The target is a YkuS family protein from Eubacteriales: MKRVGVEKSLQNVKTFLSNEGYDVVEFENNNSDIRNLDAVVVTGQSNNFLGMQNTTTKAPVISADGCTPEDIKNQLTNTFS

The starting antibody Fv, numbered sequentially along each chain, is: VH: QVQLVQSGAEVKKPGASVKVSCKASGYNLKFMNINWMRQAPGQGLEWMGWINLKSGETTYADKFQGRVTFTLDTSISTAYMELSRLRSDDTAVYYCARQDIKLIDKSLRKWGQGTLVTVSS VL: DVVMTQSPLSLPVTLGQPASISCRSSQSLLDSNGYNYLHWYLQKPGQSPQLLIYLASRQFWGVPDRFSGSGSGTDFTLKISRVEAEDVGVYYCMQSLQSSLTFGQGTKLEIK

Computed backbone of the complex, before any changes:
Amino acid sequence: MKRVGVEKSLQNVKTFLSNEGYDVVEFENNNSDIRNLDAVVVTGQSNNFLGMQNTTTKAPVISADGCTPEDIKNQLTNTFS
Amino acid sequence: QVQLVQSGAEVKKPGASVKVSCKASGYNLKFMNINWMRQAPGQGLEWMGWINLKSGETTYADKFQGRVTFTLDTSISTAYMELSRLRSDDTAVYYCARQDIKLIDKSLRKWGQGTLVTVSS
Amino acid sequence: DVVMTQSPLSLPVTLGQPASISCRSSQSLLDSNGYNYLHWYLQKPGQSPQLLIYLASRQFWGVPDRFSGSGSGTDFTLKISRVEAEDVGVYYCMQSLQSSLTFGQGTKLEIK
């Protein structure tokens, strides 16, 4: 099961992806542990937070801006295939 | 699974045109640019431009402006690169590669297998 | 356009020894969002390029841990801690900060 970090503000995405069978982990910019996620879904400001982290994570970062929850699922499918 | 499959090798004479296809497969491709690169024998990679698979918007490298055209057939998820007024120094392997515009890294994650175009008299 | 300059252009290496490849850009690749838009590719003989490292330091899926990337701004380095025979090929850096992508000249790694 793929573990996907979803920014707190994206509750509709969290709900949708959980129903699609992802292990969804909610995170906040300033106090989140992202080291064991397979992907991260964010809006603009959390991009900057993740870009500033000193991390060895391989997790791709997907922008939710302008996306429906289904768009994000499809991007995850393409990313994990 | 996402794949890019290109058309087969071509041999052309100087002055002709060539049209290379790149068929994309996978889920929902609307947030994707197809980038085109070429590589002359023994040389490095050279970016030619990209086309957006949803909008058809194109960007061309200055060197190829006026000679290259990118087009789409969305019904078969296929991008095309046409290069006109071919010269012998257009002999190269031509690659397509996808750039997922919703990934913040904007890297070229998947590449086609390449298409050898030979231009000779 | 952003000019990408690699060194060395030819890199003969003894099996099991480290290798290091430099890439310098004509302008900073560090965006305001904190990411460096610099990527490393390997093109093995007769194959298409494959992604190794993205955003300067992040390993792509399936890439062995002996490959690492570092650097920020205009100066970037790819390191191979212990070269294996399968690492032979041409290494390219590429910037994606601008919509017009540009590649370095390539570094040919070969076993001496």

Every structure, gain, loss and tie described here is a computational estimate, not a measurement.

If VH Met32Phe/Lys102Asn with VL Asn33Tyr is tested, it should come out behind the starting design, the first incumbent. VH Lys102 pairs backbone to backbone with target Ser63, hydrogen-bonds to the Asp65 backbone and lies against Cys67 and Gln75. The shorter asparagine keeps only the Ser63 pairing, and VH Tyr27 loses its hold on target Thr77 and Asn78. These losses probably outweigh the new contacts of VL Tyr33 with target Gln45 and Ser46.

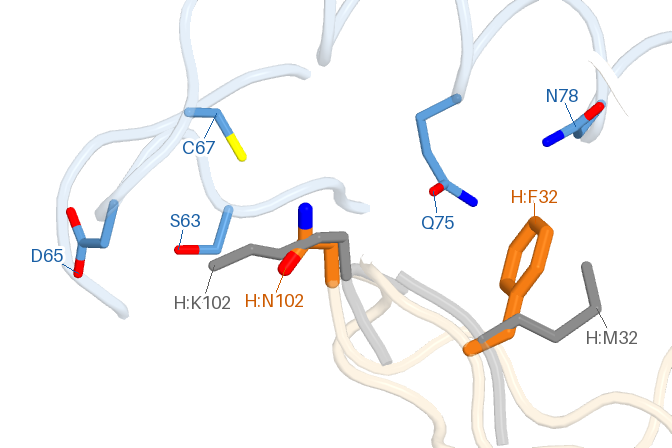
VH Lys102Asn/Met32Phe, with old side chains in gray, new ones in orange, and target Ser63, Asp65, Cys67, Gln75 and Asn78 in blue. The close-ups each come from a single predicted structure, whose polar contacts are dashed; the text counts only contacts that most of the models share.

If VH Asn28Ser with VL Tyr35Phe is introduced, the predicted verdict for binding is improvement. VH Ser28 stays against target Asn74 and trades a hydrogen bond to Asp71 for one from its backbone to Asn78. Without its hydroxyl, the VL 35 ring gives up its bond to target Gly51 and settles against Phe49, Met52 and Gln53. That partly hydrophobic patch may suit phenylalanine, although either mutation could be responsible. This candidate becomes the incumbent.

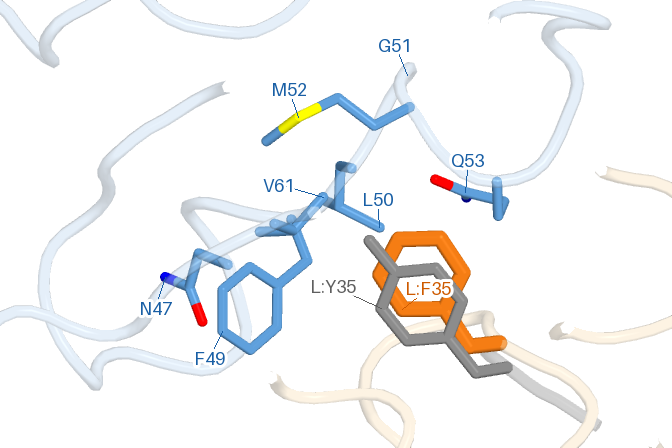
VL Tyr35Phe among target Phe49, Gly51, Met52 and Gln53.

Versus the incumbent, VH Arg98Glu/Arg109Asn is predicted to bind far worse. The two CDR-H3 arginines only graze target Asn78 and Pro60, respectively, yet the candidate cannot be placed reliably on the target. Such light contacts do not explain the loss; the arginines may support the loop's shape or charge balance.

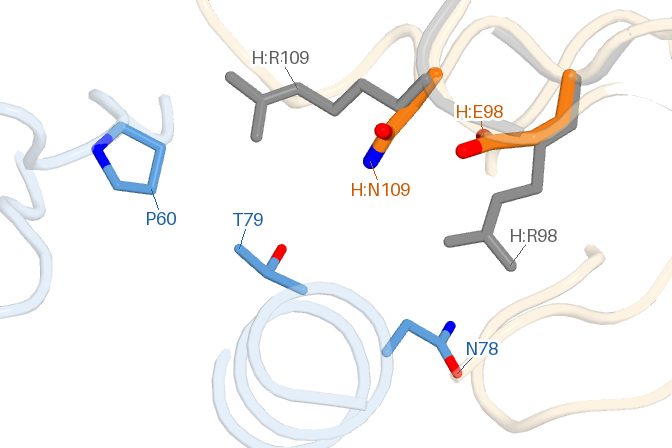
VH Arg98Glu/Arg109Asn overlaid on the incumbent's pose, near target Pro60, Asn78 and Thr79.

The binder bearing VH Ser28Thr/Asp100Asn/Lys102Gln is expected to underperform the incumbent by a wide margin. No dependable pose emerges, so the new contacts are unknown. The mutations alter residues facing target Asn74, Gln75 and Ser63 all at once and remove both a negative and a positive charge from CDR-H3, leaving the cause unresolved.

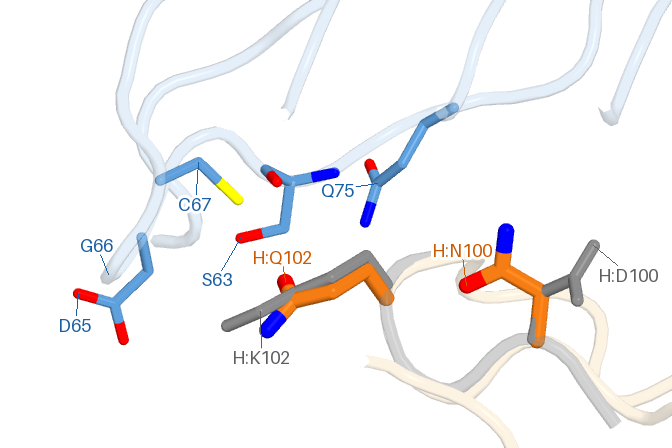
VH Asp100Asn/Lys102Gln with target Ser63, Asp65, Cys67 and Gln75.

VL Asn33Arg/Ser57Leu/Trp61Ile, compared with the incumbent, is predicted to reduce affinity for the target. VL Arg33 keeps target Phe49 but loses Ser46, VL Leu57 gains target Asn54, and VL 61 makes no lasting contact in either form. Across the interface, VH Tyr27 lets go of target Asn74 and Asn78, so part of the cost may be a shift in how the Fv sits.

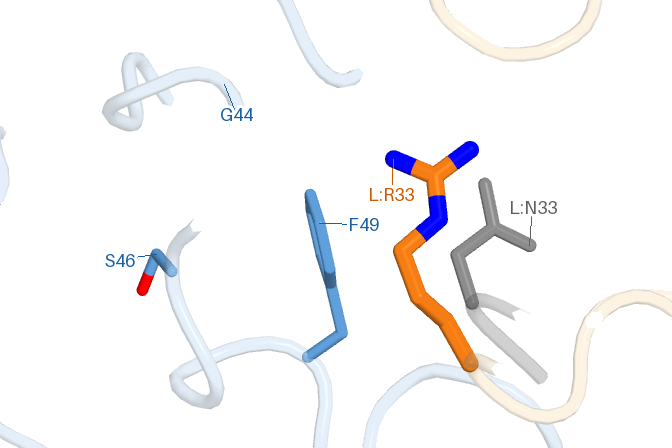
VL Asn33Arg beside target Gly44, Ser46 and Phe49.

If VH Tyr27Leu/Lys30Thr/Ile104Ala is tested, it should finish far behind the incumbent. VH Leu27 retains target Thr77 but neither Asn74 nor the bond to Asn78. VH Thr30 cannot replace the lysine's salt bridge to target Asp71. VH Ala104 preserves the backbone pairing with target Val61 but no longer reaches Phe49. Each smaller side chain surrenders something, and the losses plausibly add up.

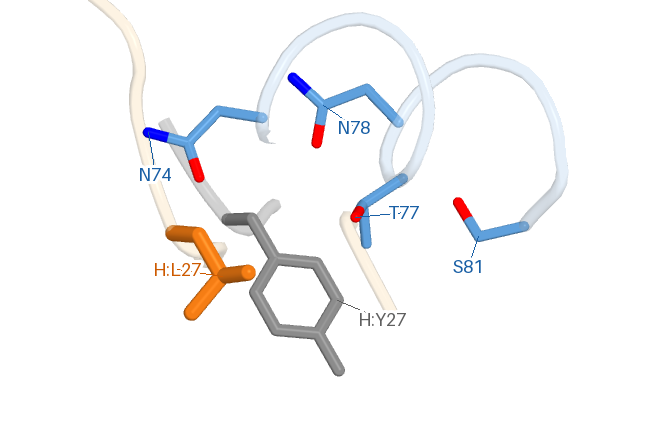
VH Tyr27Leu with target Asn74, Thr77, Asn78 and Ser81.

If VH Tyr27Gln with VL Asn33Asp/Arg58Lys is introduced, the computed verdict for binding is impairment. VH Gln27, like leucine, holds only target Thr77, which suggests that the aromatic ring helps seat CDR-H1 on this helix. VL Asp33 loses firm contact with target Ser46 and Phe49. VL Arg58 bridges the backbones of target Met52 and Ala59, whereas lysine, lacking the broad guanidinium group, bonds only to that of Thr57.

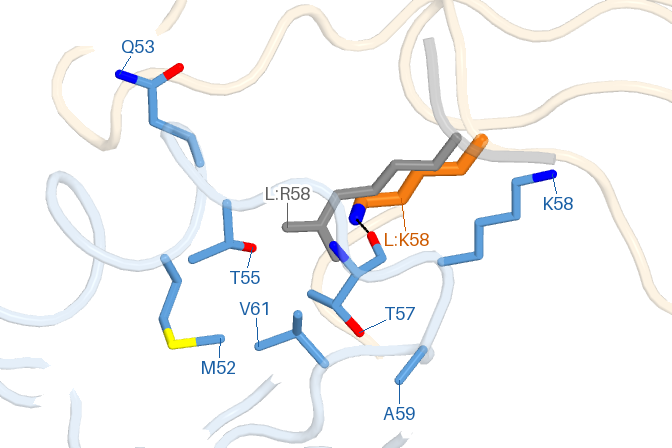
VL Arg58Lys near target Met52, Thr57 and Ala59.

Versus the incumbent, VH Gly26Asn with VL Phe35Thr is modelled as binding worse. VH 26 skims target Asn78 either way. VL Thr35 merely brushes target Leu50 and Gln53, apparently too small to cover the patch the ring occupies. Hydrogen bonds from VH Tyr27 to target Asn78 and from VL Arg58 to target Ala59 also disappear, although VH Arg98 gains one to target Asn78.

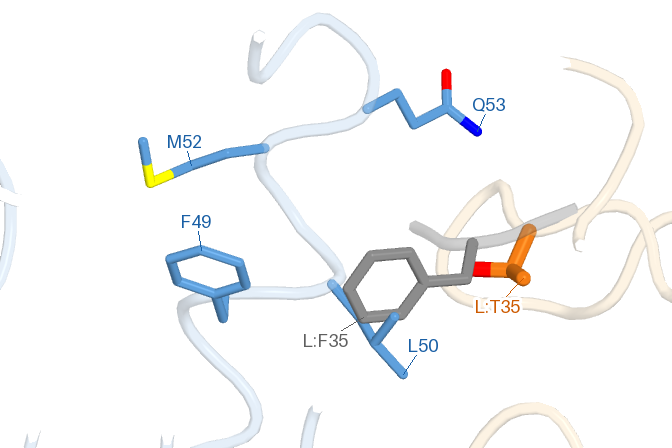
VL Phe35Thr facing target Phe49, Leu50, Met52 and Gln53.

The binder bearing VH Met32Phe/Lys102Gln with VL Phe35Tyr is predicted to underperform the incumbent badly. VH Phe32 gains contact with target Asn78, while VH Gln102 keeps target Ser63 and Cys67 but drops the Asp65 bond. VL Tyr35 loses target Met52, and VH Lys30 no longer presses against target Asp71. These modest changes only partly account for so large a decline.

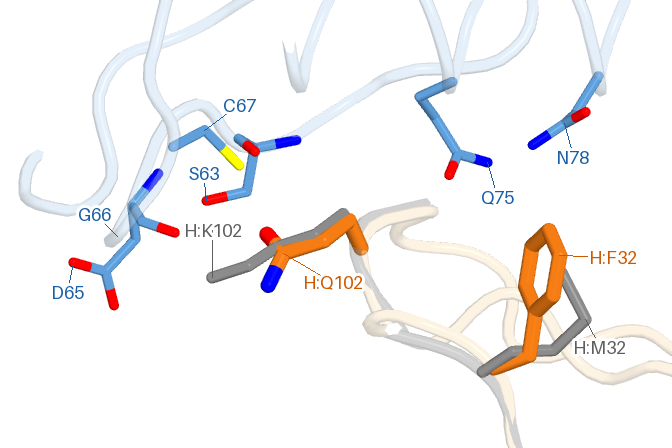
VH Met32Phe/Lys102Gln with target Ser63, Asp65, Cys67 and Asn78.

VH Ile104Tyr with VL Ser32Tyr, compared with the incumbent, is predicted to lower affinity. VH Tyr104 keeps the pairing with target Val61 and exchanges Phe49 for Val42, Leu50 and Ser63, while VL Tyr32 stays peripheral. However, VH Tyr27 loses its bond to target Asn78, and VL Gln59 its packing against target Lys58. The added bulk may buy local contact at the expense of the fit elsewhere.

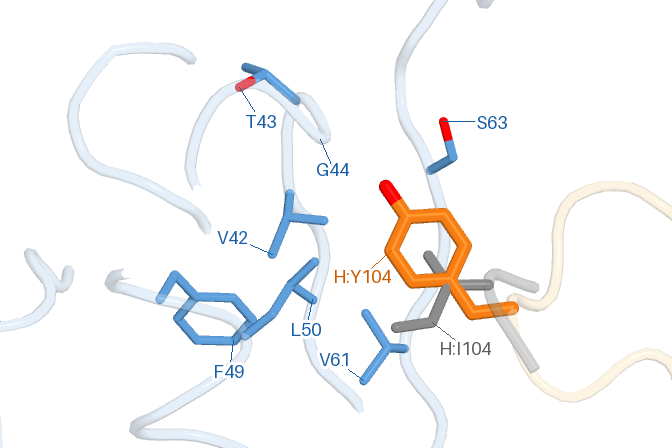
VH Ile104Tyr among target Val42, Phe49, Leu50, Val61 and Ser63.

If VH Met32Arg/Arg98His is tested, it should trail the incumbent by a long way. VH Arg32 gains a hydrogen bond to target Gln75, but VH His98 has no stable contact, and both VH Tyr27 and VH Ser28 lose their backbone bonds to target Asn78. The new bond seems poor compensation for unseating the rest of CDR-H1.

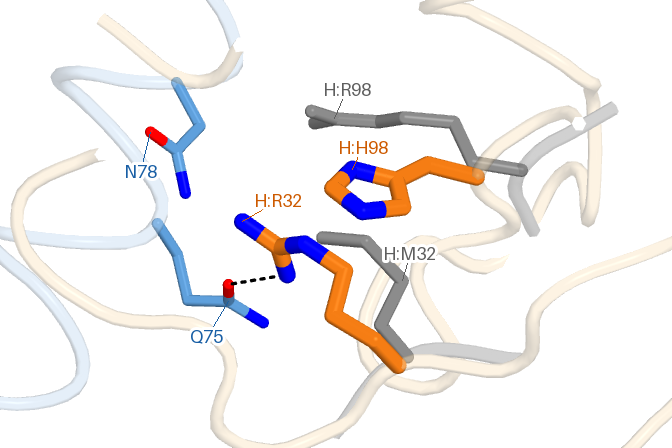
VH Met32Arg/Arg98His beside target Gln75 and Asn78.

If VH Lys102Ala/Arg109Leu is introduced, the expected result for binding is severe impairment. The candidate finds no convincing position on the target. Alanine could in principle keep the backbone pairing with target Ser63, but it lacks the lysine's reach toward Asp65 and Cys67. VH Arg109 is also replaced again, so either mutation may be at fault.

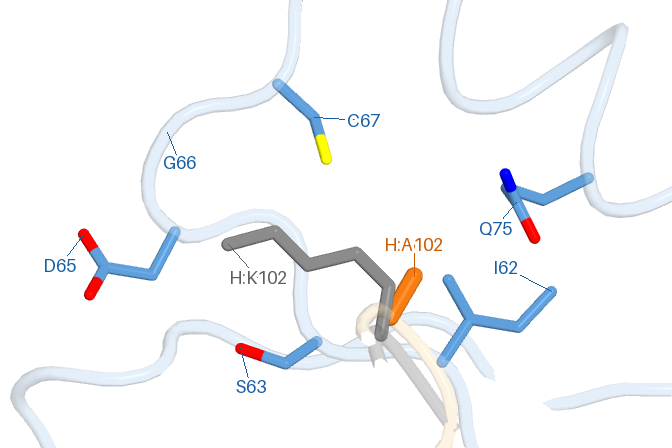
VH Lys102Ala with target Ser63, Asp65, Cys67 and Gln75.

Versus the incumbent, VH Tyr27His/Leu103Ser/Arg109Leu is computed to bind much worse. Its pose is too uncertain for contacts to be read. In the incumbent, VH Leu103 rests on target Ile62, a hydrophobic contact that a small polar serine would probably forfeit. That effect cannot be separated from the loss of VH Tyr27 and VH Arg109.

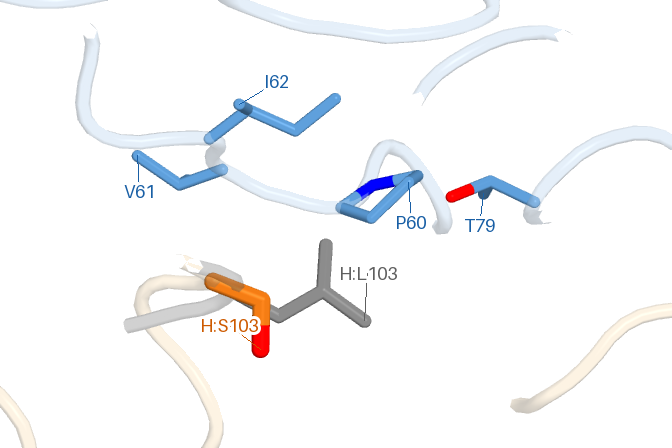
VH Leu103Ser overlaid on the incumbent's pose, near target Pro60, Val61, Ile62 and Thr79.

The binder bearing VH Ile34Met/Lys102Gln with VL Asn33Tyr is predicted to outperform the incumbent. VH Gln102 keeps target Ser63 and Cys67, adds Gln75, and bonds to the backbone of Asp71 instead of Asp65. VH Asp100 and VH Leu103 also close in on target Gln75. VL Tyr33 shifts from target Ser46 and Phe49 to Asn47 and Asn48, while VH 34 remains without a stable contact. Both VH Gln102 and VL Tyr33 appear in earlier losing candidates, so the gain may depend on the combination or on an indirect effect of VH Met34. All three carry forward in the new incumbent.

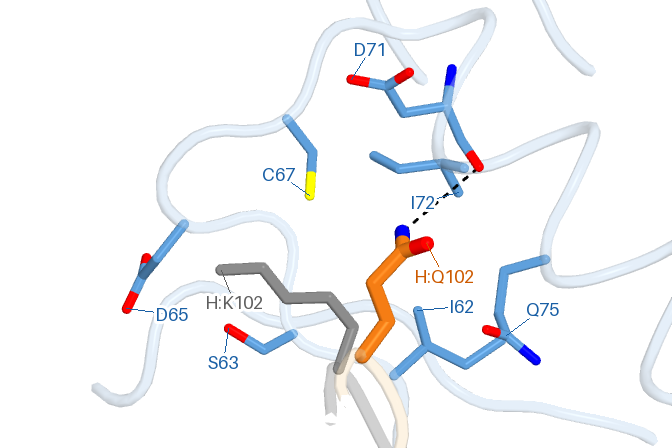
VH Lys102Gln among target Ser63, Asp65, Cys67, Asp71 and Gln75.

VH Lys30Arg/Leu103Met/Arg109Tyr, compared with the incumbent, is predicted to reduce affinity sharply. No trustworthy complex results. The first two mutations are conservative, though they could disturb the salt bridge to target Asp71 and the fit against Ile62 and Gln75. Every candidate lacking VH Arg109 so far has an uncertain pose, which hints at a structural role.

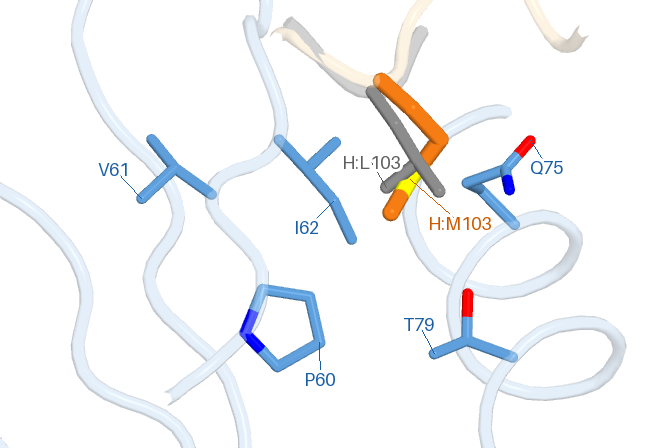
VH Leu103Met with target Pro60, Ile62, Gln75 and Thr79.

If VH Asp100His/Gln102Val with VL Phe35Val is tested, it should fall far short of the incumbent. Here too the placement is unresolved. Histidine removes the carboxylate facing target Gln75, VH Val102 has no amide to offer the target Asp71 backbone, and VL Val35 has no ring to lay across target Asn47, Leu50 and Gly51. Any of these could contribute.

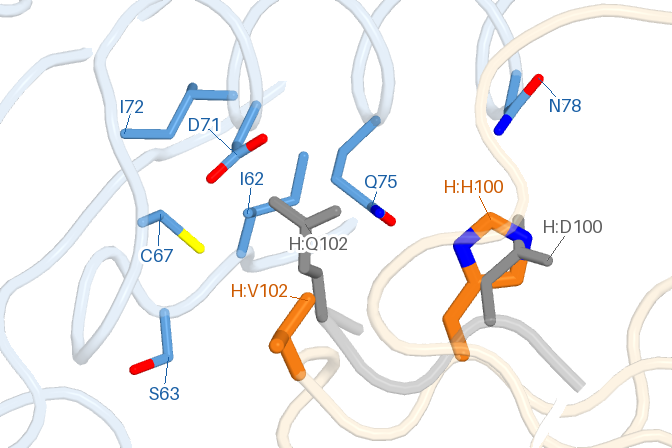
VH Asp100His/Gln102Val near target Ser63, Cys67, Asp71 and Gln75.

If VH Ser28Gly with VL Phe35Tyr is introduced, the predicted verdict for binding is essentially no change, and the incumbent stays. VH Gly28 draws back from target Asn74, and VL Tyr35 leaves target Asn47, Leu50 and Gly51 for glancing contact with Gln53 and Val61. The thinner contacts do not explain the tie, but tyrosine is evidently tolerable in this setting.

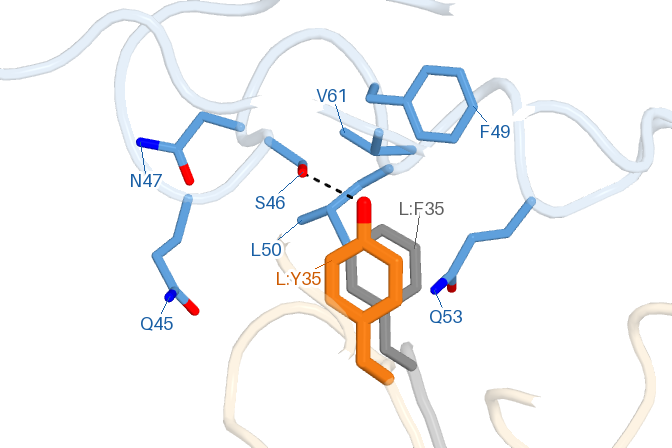
VL Phe35Tyr with target Asn47, Leu50, Gln53 and Val61.

Versus the incumbent, VH Ser28Thr with VL Asp31Asn/Phe35Tyr is expected to bind far worse. VH Thr28 only skims target Asn74 and Asn78, VL Tyr35 lies against target Leu50 and Gln53, and VH Gln102 loses its bond to target Asp71. Since the previous candidate tolerates VL Tyr35, suspicion falls on the branched VH Thr28 or on an indirect effect at VL 31, which makes no lasting contact before or after.

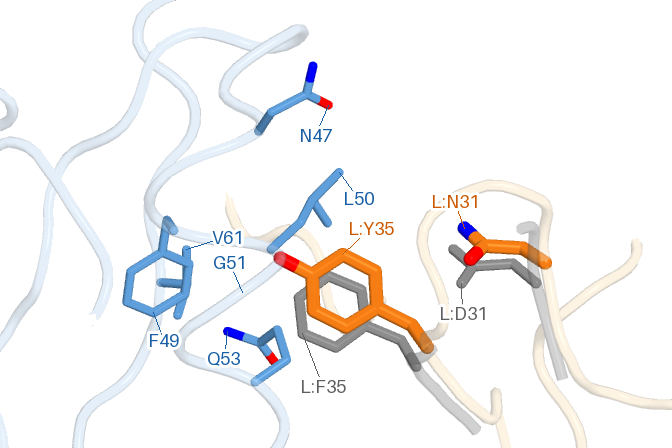
VL Asp31Asn/Phe35Tyr with target Asn47, Leu50, Gly51 and Gln53.

The best design overall carries VH Asn28Ser/Ile34Met/Lys102Gln and VL Asn33Tyr/Tyr35Phe. It is predicted to bind better than the start, with moderate confidence in its modelled interface: VH: QVQLVQSGAEVKKPGASVKVSCKASGYSLKFMNMNWMRQAPGQGLEWMGWINLKSGETTYADKFQGRVTFTLDTSISTAYMELSRLRSDDTAVYYCARQDIQLIDKSLRKWGQGTLVTVSS VL: DVVMTQSPLSLPVTLGQPASISCRSSQSLLDSYGFNYLHWYLQKPGQSPQLLIYLASRQFWGVPDRFSGSGSGTDFTLKISRVEAEDVGVYYCMQSLQSSLTFGQGTKLEIK

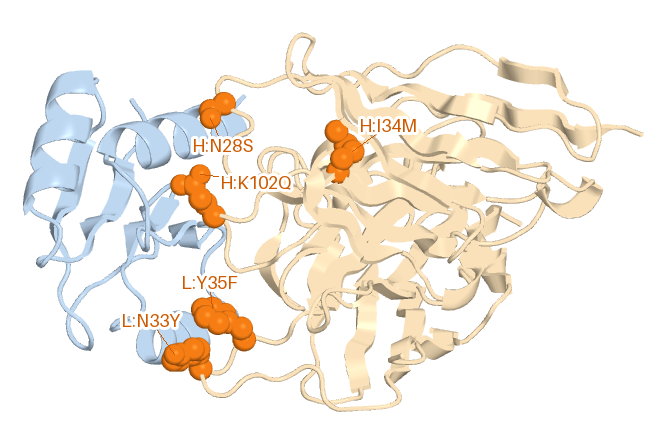
The whole final complex, with the target in pale blue, the binder in pale orange and the mutated side chains as orange spheres.

The predictions favor a binder whose CDR-H3 pairs with the target's strand, through the backbones of VH 102 at target Ser63 and VH 104 at target Val61. VH 102 does best with a long side chain ending in a polar group, glutamine or lysine. Around it, the preferred residues are VH Asp100 for bonding to target Gln75, VH Leu103 for covering target Ile62, and a medium-sized hydrophobic isoleucine at VH 104.

Along the target's last helix, they favor aromatic VH Tyr27 at target Thr77 and Asn78, a small residue at VH 28, and VH Lys30 opposite target Asp71, with the unvaried VH Phe31 alongside. On the other flank, they favor rings at VL 33 and VL 35 over the target stretch from Asn47 to Gly51, and VL Arg58 as a hydrogen-bond donor to the target backbone.

The predictions argue against shrinking these contact residues, placing threonine at VH 28, or adding bulk at VH 32 or VH 104. They also discourage replacing VH Arg98 or VH Arg109, however slight their contacts look. Because every candidate combines mutations, each of these preferences remains an inference.